Q: The target is a SUKH superfamily protein from Cytophagales: MDKTWLEPWGVVSESQKAAIKNQLQAEITLYHPLFEEQLEPIGRSFASDDVLFLREGGKLAVVHLTWSGPGDDEYPLTEFFSTWSEFASKKMALDNLSY

The starting nanobody, numbered sequentially, is: QVQLAETGGGLVQPGGARTLSCAASESISSFDAMGWYRQAPGKPRELVAEILDDGTTYYGDSLKGRFTISRDNAANTVNLQMNNLAPEDTALYYCNADRFLEYGIHTYWGQGTQVTVSS

Modelled complex:
Amino acid sequence: MDKTWLEPWGVVSESQKAAIKNQLQAEITLYHPLFEEQLEPIGRSFASDDVLFLREGGKLAVVHLTWSGPGDDEYPLTEFFSTWSEFASKKMALDNLSY
Amino acid sequence: QVQLAETGGGLVQPGGARTLSCAASESISSFDAMGWYRQAPGKPRELVAEILDDGTTYYGDSLKGRFTISRDNAANTVNLQMNNLAPEDTALYYCNADRFLEYGIHTYWGQGTQVTVSS
């Protein structure tokens, strides 16, 4: 499985992962679909506050971090993808076209 | 306005060495992390190395221990020493710097310096 990033999407560094994990914990409340999920940041947009998270079972989520306090059942806005290919075609490629 | 400037690129023979430098318009101690990325034609940009404000370093998986990132506070630069260079190291090398602000991660990029390894 070869992952190819298209701008503005790219890999997250280790220090960026730490900051992102801390902020995600601050935004996710018990009302949010991602509450108590095990999530690993694997990529981010360098043009927005969007972060790509690896979920259990190889599934993915893009979270639109607000960098504010706690969210609710809707915020932070989250998009779900079952595979890398789905993320790449439905999110990353479109972001690249508008970049 | 933060500006990053890479120097030290150029043509190098296989097996050779090269040091890249990234000069910053602000004190390098004002960033939470600085690093080097590279992008070869037709390939995605990849992390080469990162150095945090506490001195912790991280390296990309594909480098086989041949590269070293370091900080030079006197020169206000972050440097990448590259040894035993091979054609697969040919790429445009970018410096970046991060600030972890309460309202987001702000990432600054340099314009890049080309390293070309040819026989």

A: Every structure and outcome here reflects a computer prediction of the interface, not a laboratory measurement.

Q: What do the binder substitutions Y58H and N96I do?

A: In CDR2, Y58 rests against target E14, while N96 in CDR3 grazes target Q16. The pair is predicted to be beneficial and is carried forward. Both new residues keep those contacts. Elsewhere, binder Y37 gains a hydrogen bond to the target V11 backbone and binder L47 meets target S13, so the benefit may come from better seating of the framework.

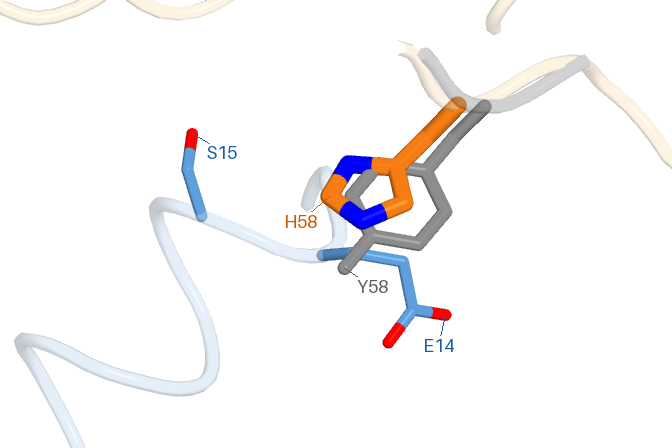
Y58H is shown by target E14 and S15, with the old side chain gray, the new one orange and target residues blue. Dashes in these pictures mark polar contacts in a single prediction; the text follows the consensus of the predictions, so the two can differ.

Q: What about D98R with G104Q?

A: In CDR3, D98 hydrogen-bonds to target Q16, and G104 brushes target W67. This is a far poorer predicted binder than the best design so far. No reliable binding arrangement emerges; arginine may be too long for the space beside Q16.

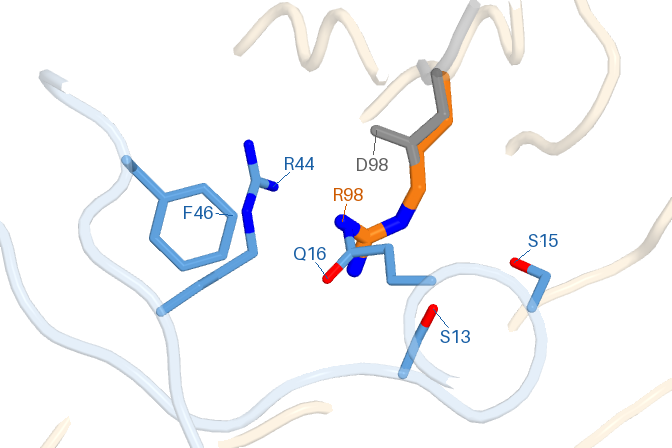
D98R is overlaid on the earlier pose, near target S15, Q16 and R44.

Q: How do F100R and I105L fare?

A: Both sit in CDR3, where F100 lies against target S15, Q16 and A19, and I105 against Q16, A19, I20, R44 and W67. The substitutions are predicted to be deleterious and are dropped. R100 hydrogen-bonds to target Q23 and touches W67, while L105 retains only Q16 and W67. Lost nonpolar coverage of the target helix probably outweighs the new bond.

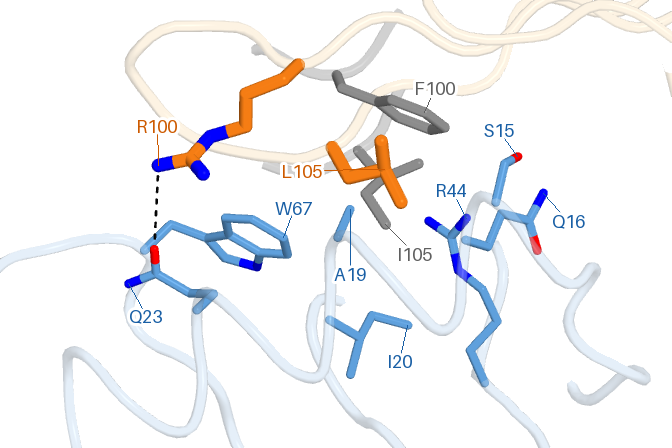
F100R and I105L appear with target Q16, A19, I20, Q23 and W67.

Q: And D98N with G104V?

A: D98 bonds to target Q16, and G104 skims target W67. The prediction is strongly deleterious, with no dependable placement of the nanobody. Asparagine nearly preserves aspartate's shape, but branched valine could restrict a loop that glycine leaves flexible. Either could be responsible.

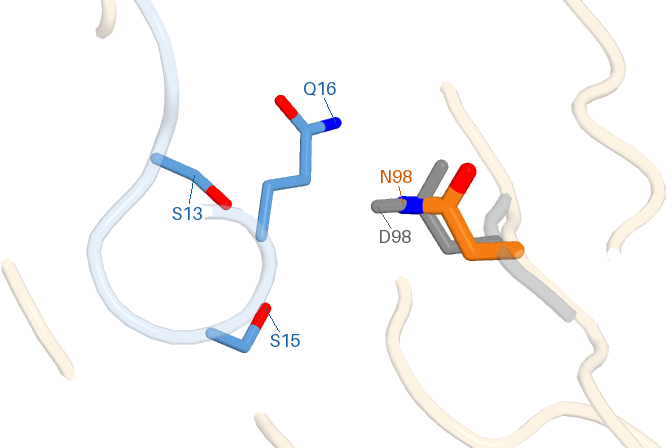
D98N is superimposed on the earlier pose beside target S13, S15 and Q16.

Q: What if D98N comes with L52F?

A: L52 in CDR2 contacts target S15, next to D98's partner Q16. Again the variant is a far poorer predicted binder, and its position is uncertain. Recurrence casts suspicion on D98N, though phenylalanine might also crowd S15.

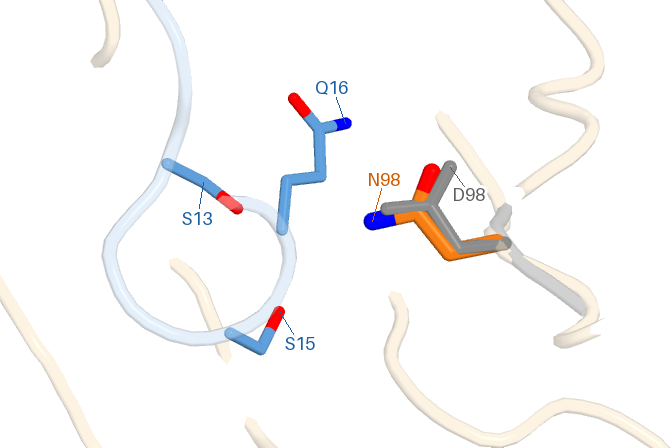
Target S13, S15 and Q16 surround D98N, laid onto the earlier pose.

Q: What happens with D98E and I105V?

A: D98 bonds to target Q16, and I105 reaches from the target helix to R44 and W67. These conservative substitutions are predicted to be highly deleterious. There are no trustworthy contacts to inspect, but one side chain gains a carbon and the other loses one, suggesting sensitivity to reach.

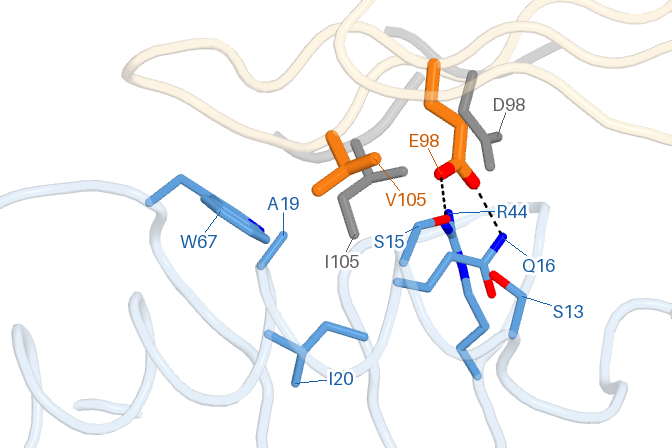
D98E and I105V are drawn with target Q16, I20, R44 and W67.

Q: How does the trial of D98Q and Y103K turn out?

A: D98 has its bond to target Q16, while Y103 in CDR3 only grazes target W67. Predicted binding is much poorer, and no convincing complex forms. Glutamine's longer polar side chain may fit badly beside Q16, although the lysine's effect cannot be separated.

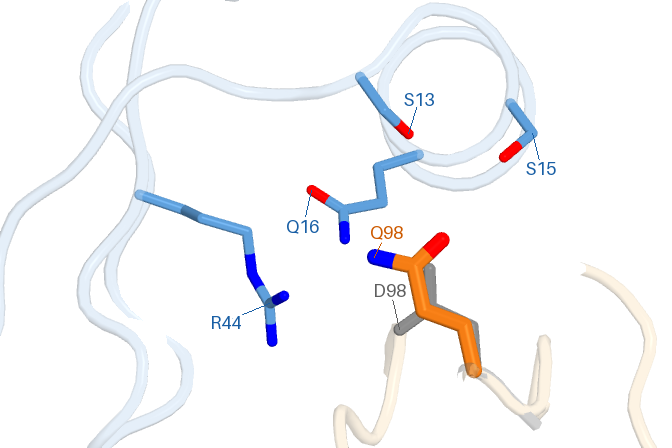
D98Q is placed on the earlier pose near target S15, Q16 and R44.

Q: What about L52N with T107L?

A: L52 touches target S15; T107 in CDR3 hydrogen-bonds to target R44 and leans on F46. This pair is predicted to be severely deleterious, leaving the binding geometry unresolved. Leucine lacks threonine's hydroxyl for bonding to R44, and asparagine makes a nonpolar contact polar, so either change may matter.

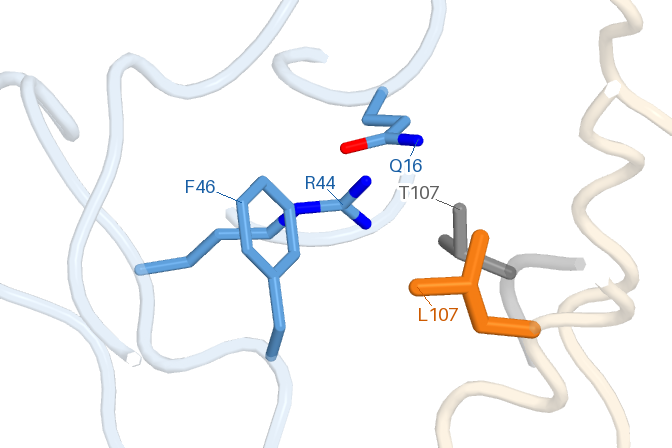
T107L is shown among target Q16, R44 and F46.

Q: And F100V with G104L?

A: F100 covers target S15, Q16 and A19, and G104 lies at the edge of target W67. The result is a far poorer predicted binder with no reliable placement. Valine may be too small to cover the helix as a ring does, or losing glycine may strain the loop.

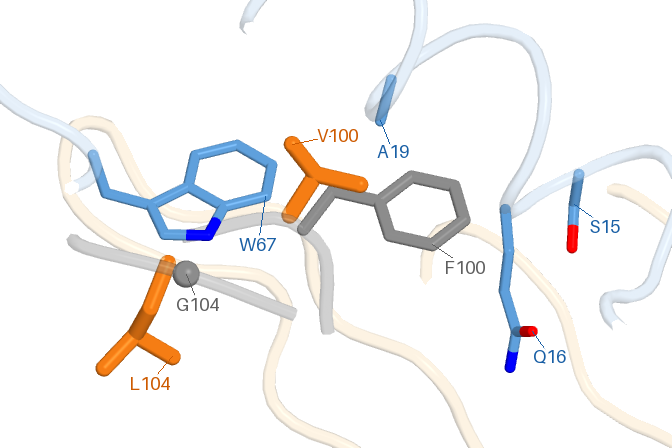
F100V and G104L appear beside target S15, Q16, A19 and W67.

Q: What do L52V and Y103N do?

A: L52 sits against target S15, and Y103 makes only glancing contact with target W67. This is a better predicted binder and becomes the best design so far. V52 now just brushes S15, and N103 remains marginal at W67, so these contacts do not explain the gain.

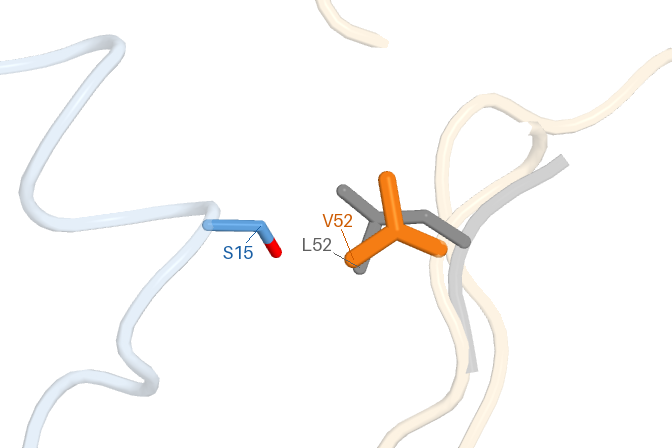
L52V is shown next to target S15.

Q: How about F100W and G104P?

A: F100 lies along target S15, Q16 and A19, while G104 scarcely reaches target W67. Against the updated design, the pair is predicted to be strongly deleterious. No clear binding mode remains, perhaps because tryptophan is too bulky or proline bends CDR3 unfavorably.

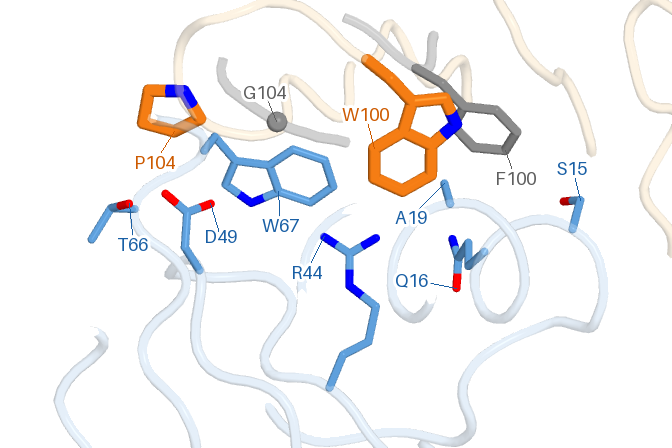
F100W and G104P are drawn with target S15, Q16, A19 and W67.

Q: What comes of F100H with I105H?

A: Both original residues cover the target helix around Q16 and A19. I105 also touches target I20, R44 and W67, with a backbone hydrogen bond to R44. Predicted binding is far poorer, and the complex is uncertain. Polar histidines probably suit this partly hydrophobic patch badly.

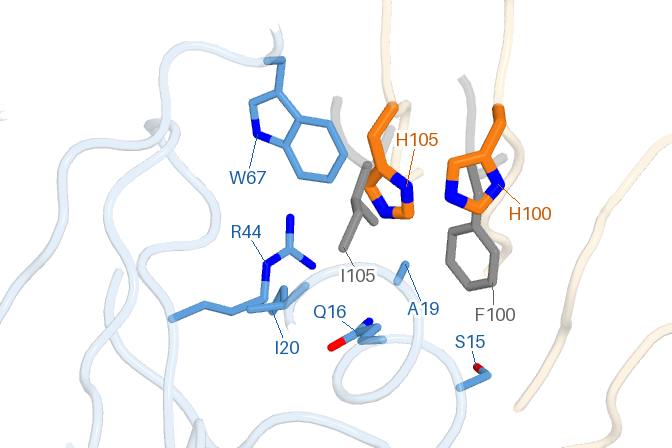
F100H and I105H are overlaid on the earlier pose by target Q16, A19, I20 and W67.

Q: And A33F with F100L?

A: A33 in CDR1 grazes target S15, which F100 covers along with Q16 and A19. These substitutions are predicted to be highly deleterious, giving no credible arrangement. A ring at 33 might crowd the helix, while leucine gives up the flat face at 100.

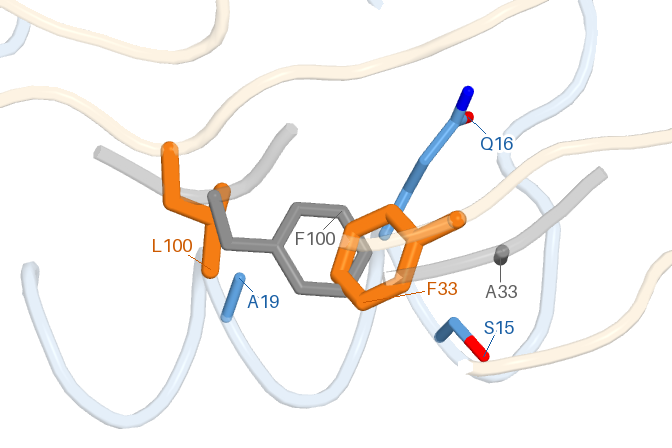
A33F and F100L appear with target S15, Q16 and A19.

Q: What about H58N and I96T?

A: H58 rests on target E14, and I96 lightly touches target Q16. The pair is predicted to be neutral, so H58 and I96 stay. N58 still meets E14, while T96 has no consistent target contact, suggesting that both positions have some latitude.

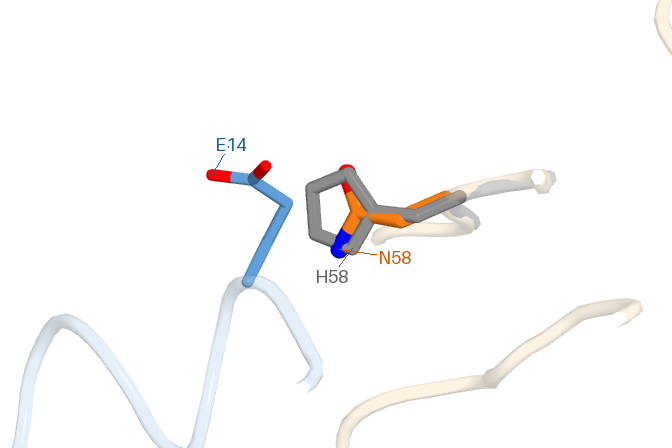
H58N is shown beside target E14.

Q: How do D98L and F100Y fare?

A: D98 hydrogen-bonds to target Q16, and F100 covers target S15, Q16 and A19. The combination is predicted to be beneficial and is kept. L98 presses against Q16, while Y100 preserves the ring contacts and adds hydrogen bonds to S15 and the Q16 backbone. Binder Y37 gains a bond to Q16, though I105 loses contact with Q16 and A19.

The aspartate is therefore dispensable here, possibly because leucine fills a similar space while the tyrosines supply polar partners. Neither substitution can take sole credit.

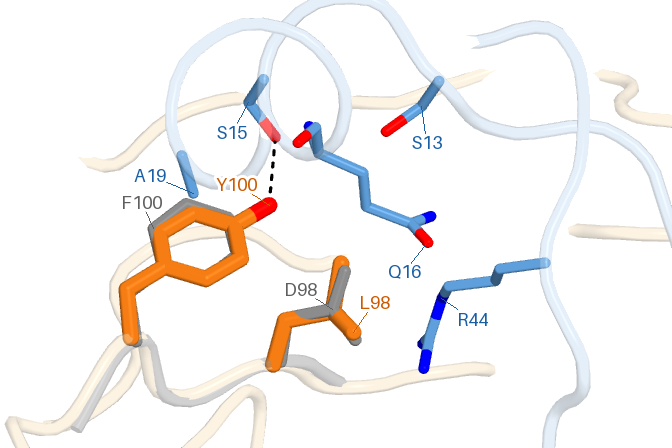
D98L and F100Y are drawn with target S15, Q16 and A19.

Q: What happens with E102D and N103P?

A: Both CDR3 residues only skim target W67. The variant is a poorer predicted binder and is set aside. D102 and P103 touch W67 just as lightly, so contacts offer no explanation; an altered loop shape is one possibility.

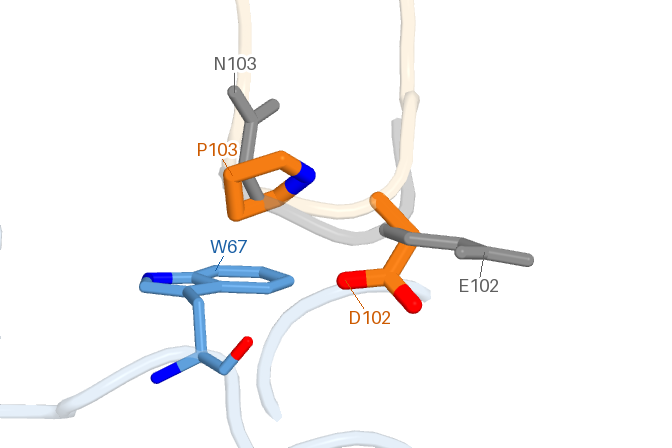
E102D and N103P appear near target W67.

Q: Which design is best overall?

A: It carries L52V, Y58H, N96I, D98L, F100Y and Y103N, and is a far better predicted binder than the start, with a confidently modelled interface. Its sequence is: QVQLAETGGGLVQPGGARTLSCAASESISSFDAMGWYRQAPGKPRELVAEIVDDGTTHYGDSLKGRFTISRDNAANTVNLQMNNLAPEDTALYYCIALRYLENGIHTYWGQGTQVTVSS

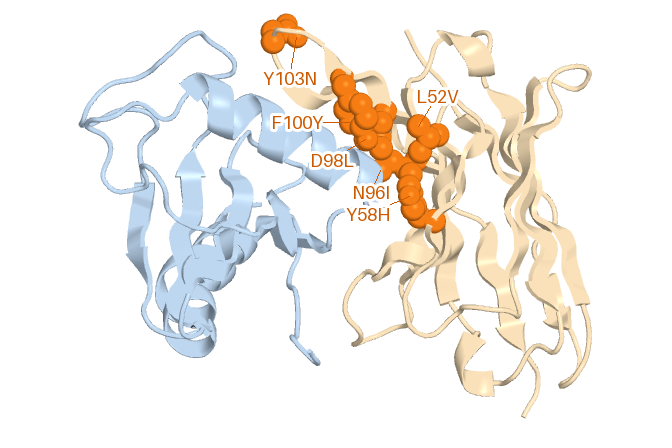
The whole complex shows the target in pale blue and the binder in pale orange, with substituted side chains as orange spheres.

Q: What does this target want from a binder?

A: The predictions favor close coverage of the target helix from E14 to I20. On the binder, that means tyrosine at 100 for both ring contact and hydrogen bonding, paired with leucine at 98. Hydrophobic I105 spans target I20, R44 and W67, while small, polar T107 bonds to R44. Compact valine suits position 52, and 58 and 96 allow some variation.

Several unvaried binder residues also carry the modelled interface. E50 hydrogen-bonds around target S13 to S15, Y37 bonds to target V11 and Q16, R45 forms a salt bridge with target E7, and P44 and W109 meet target W5 and F46, respectively.

The predictions disfavor variants with arginine, asparagine, glutamate or glutamine at 98, the tested alternatives to phenylalanine or tyrosine at 100, and replacements of G104, I105 or T107. Because every substitution comes paired with another, these individual preferences remain inferences.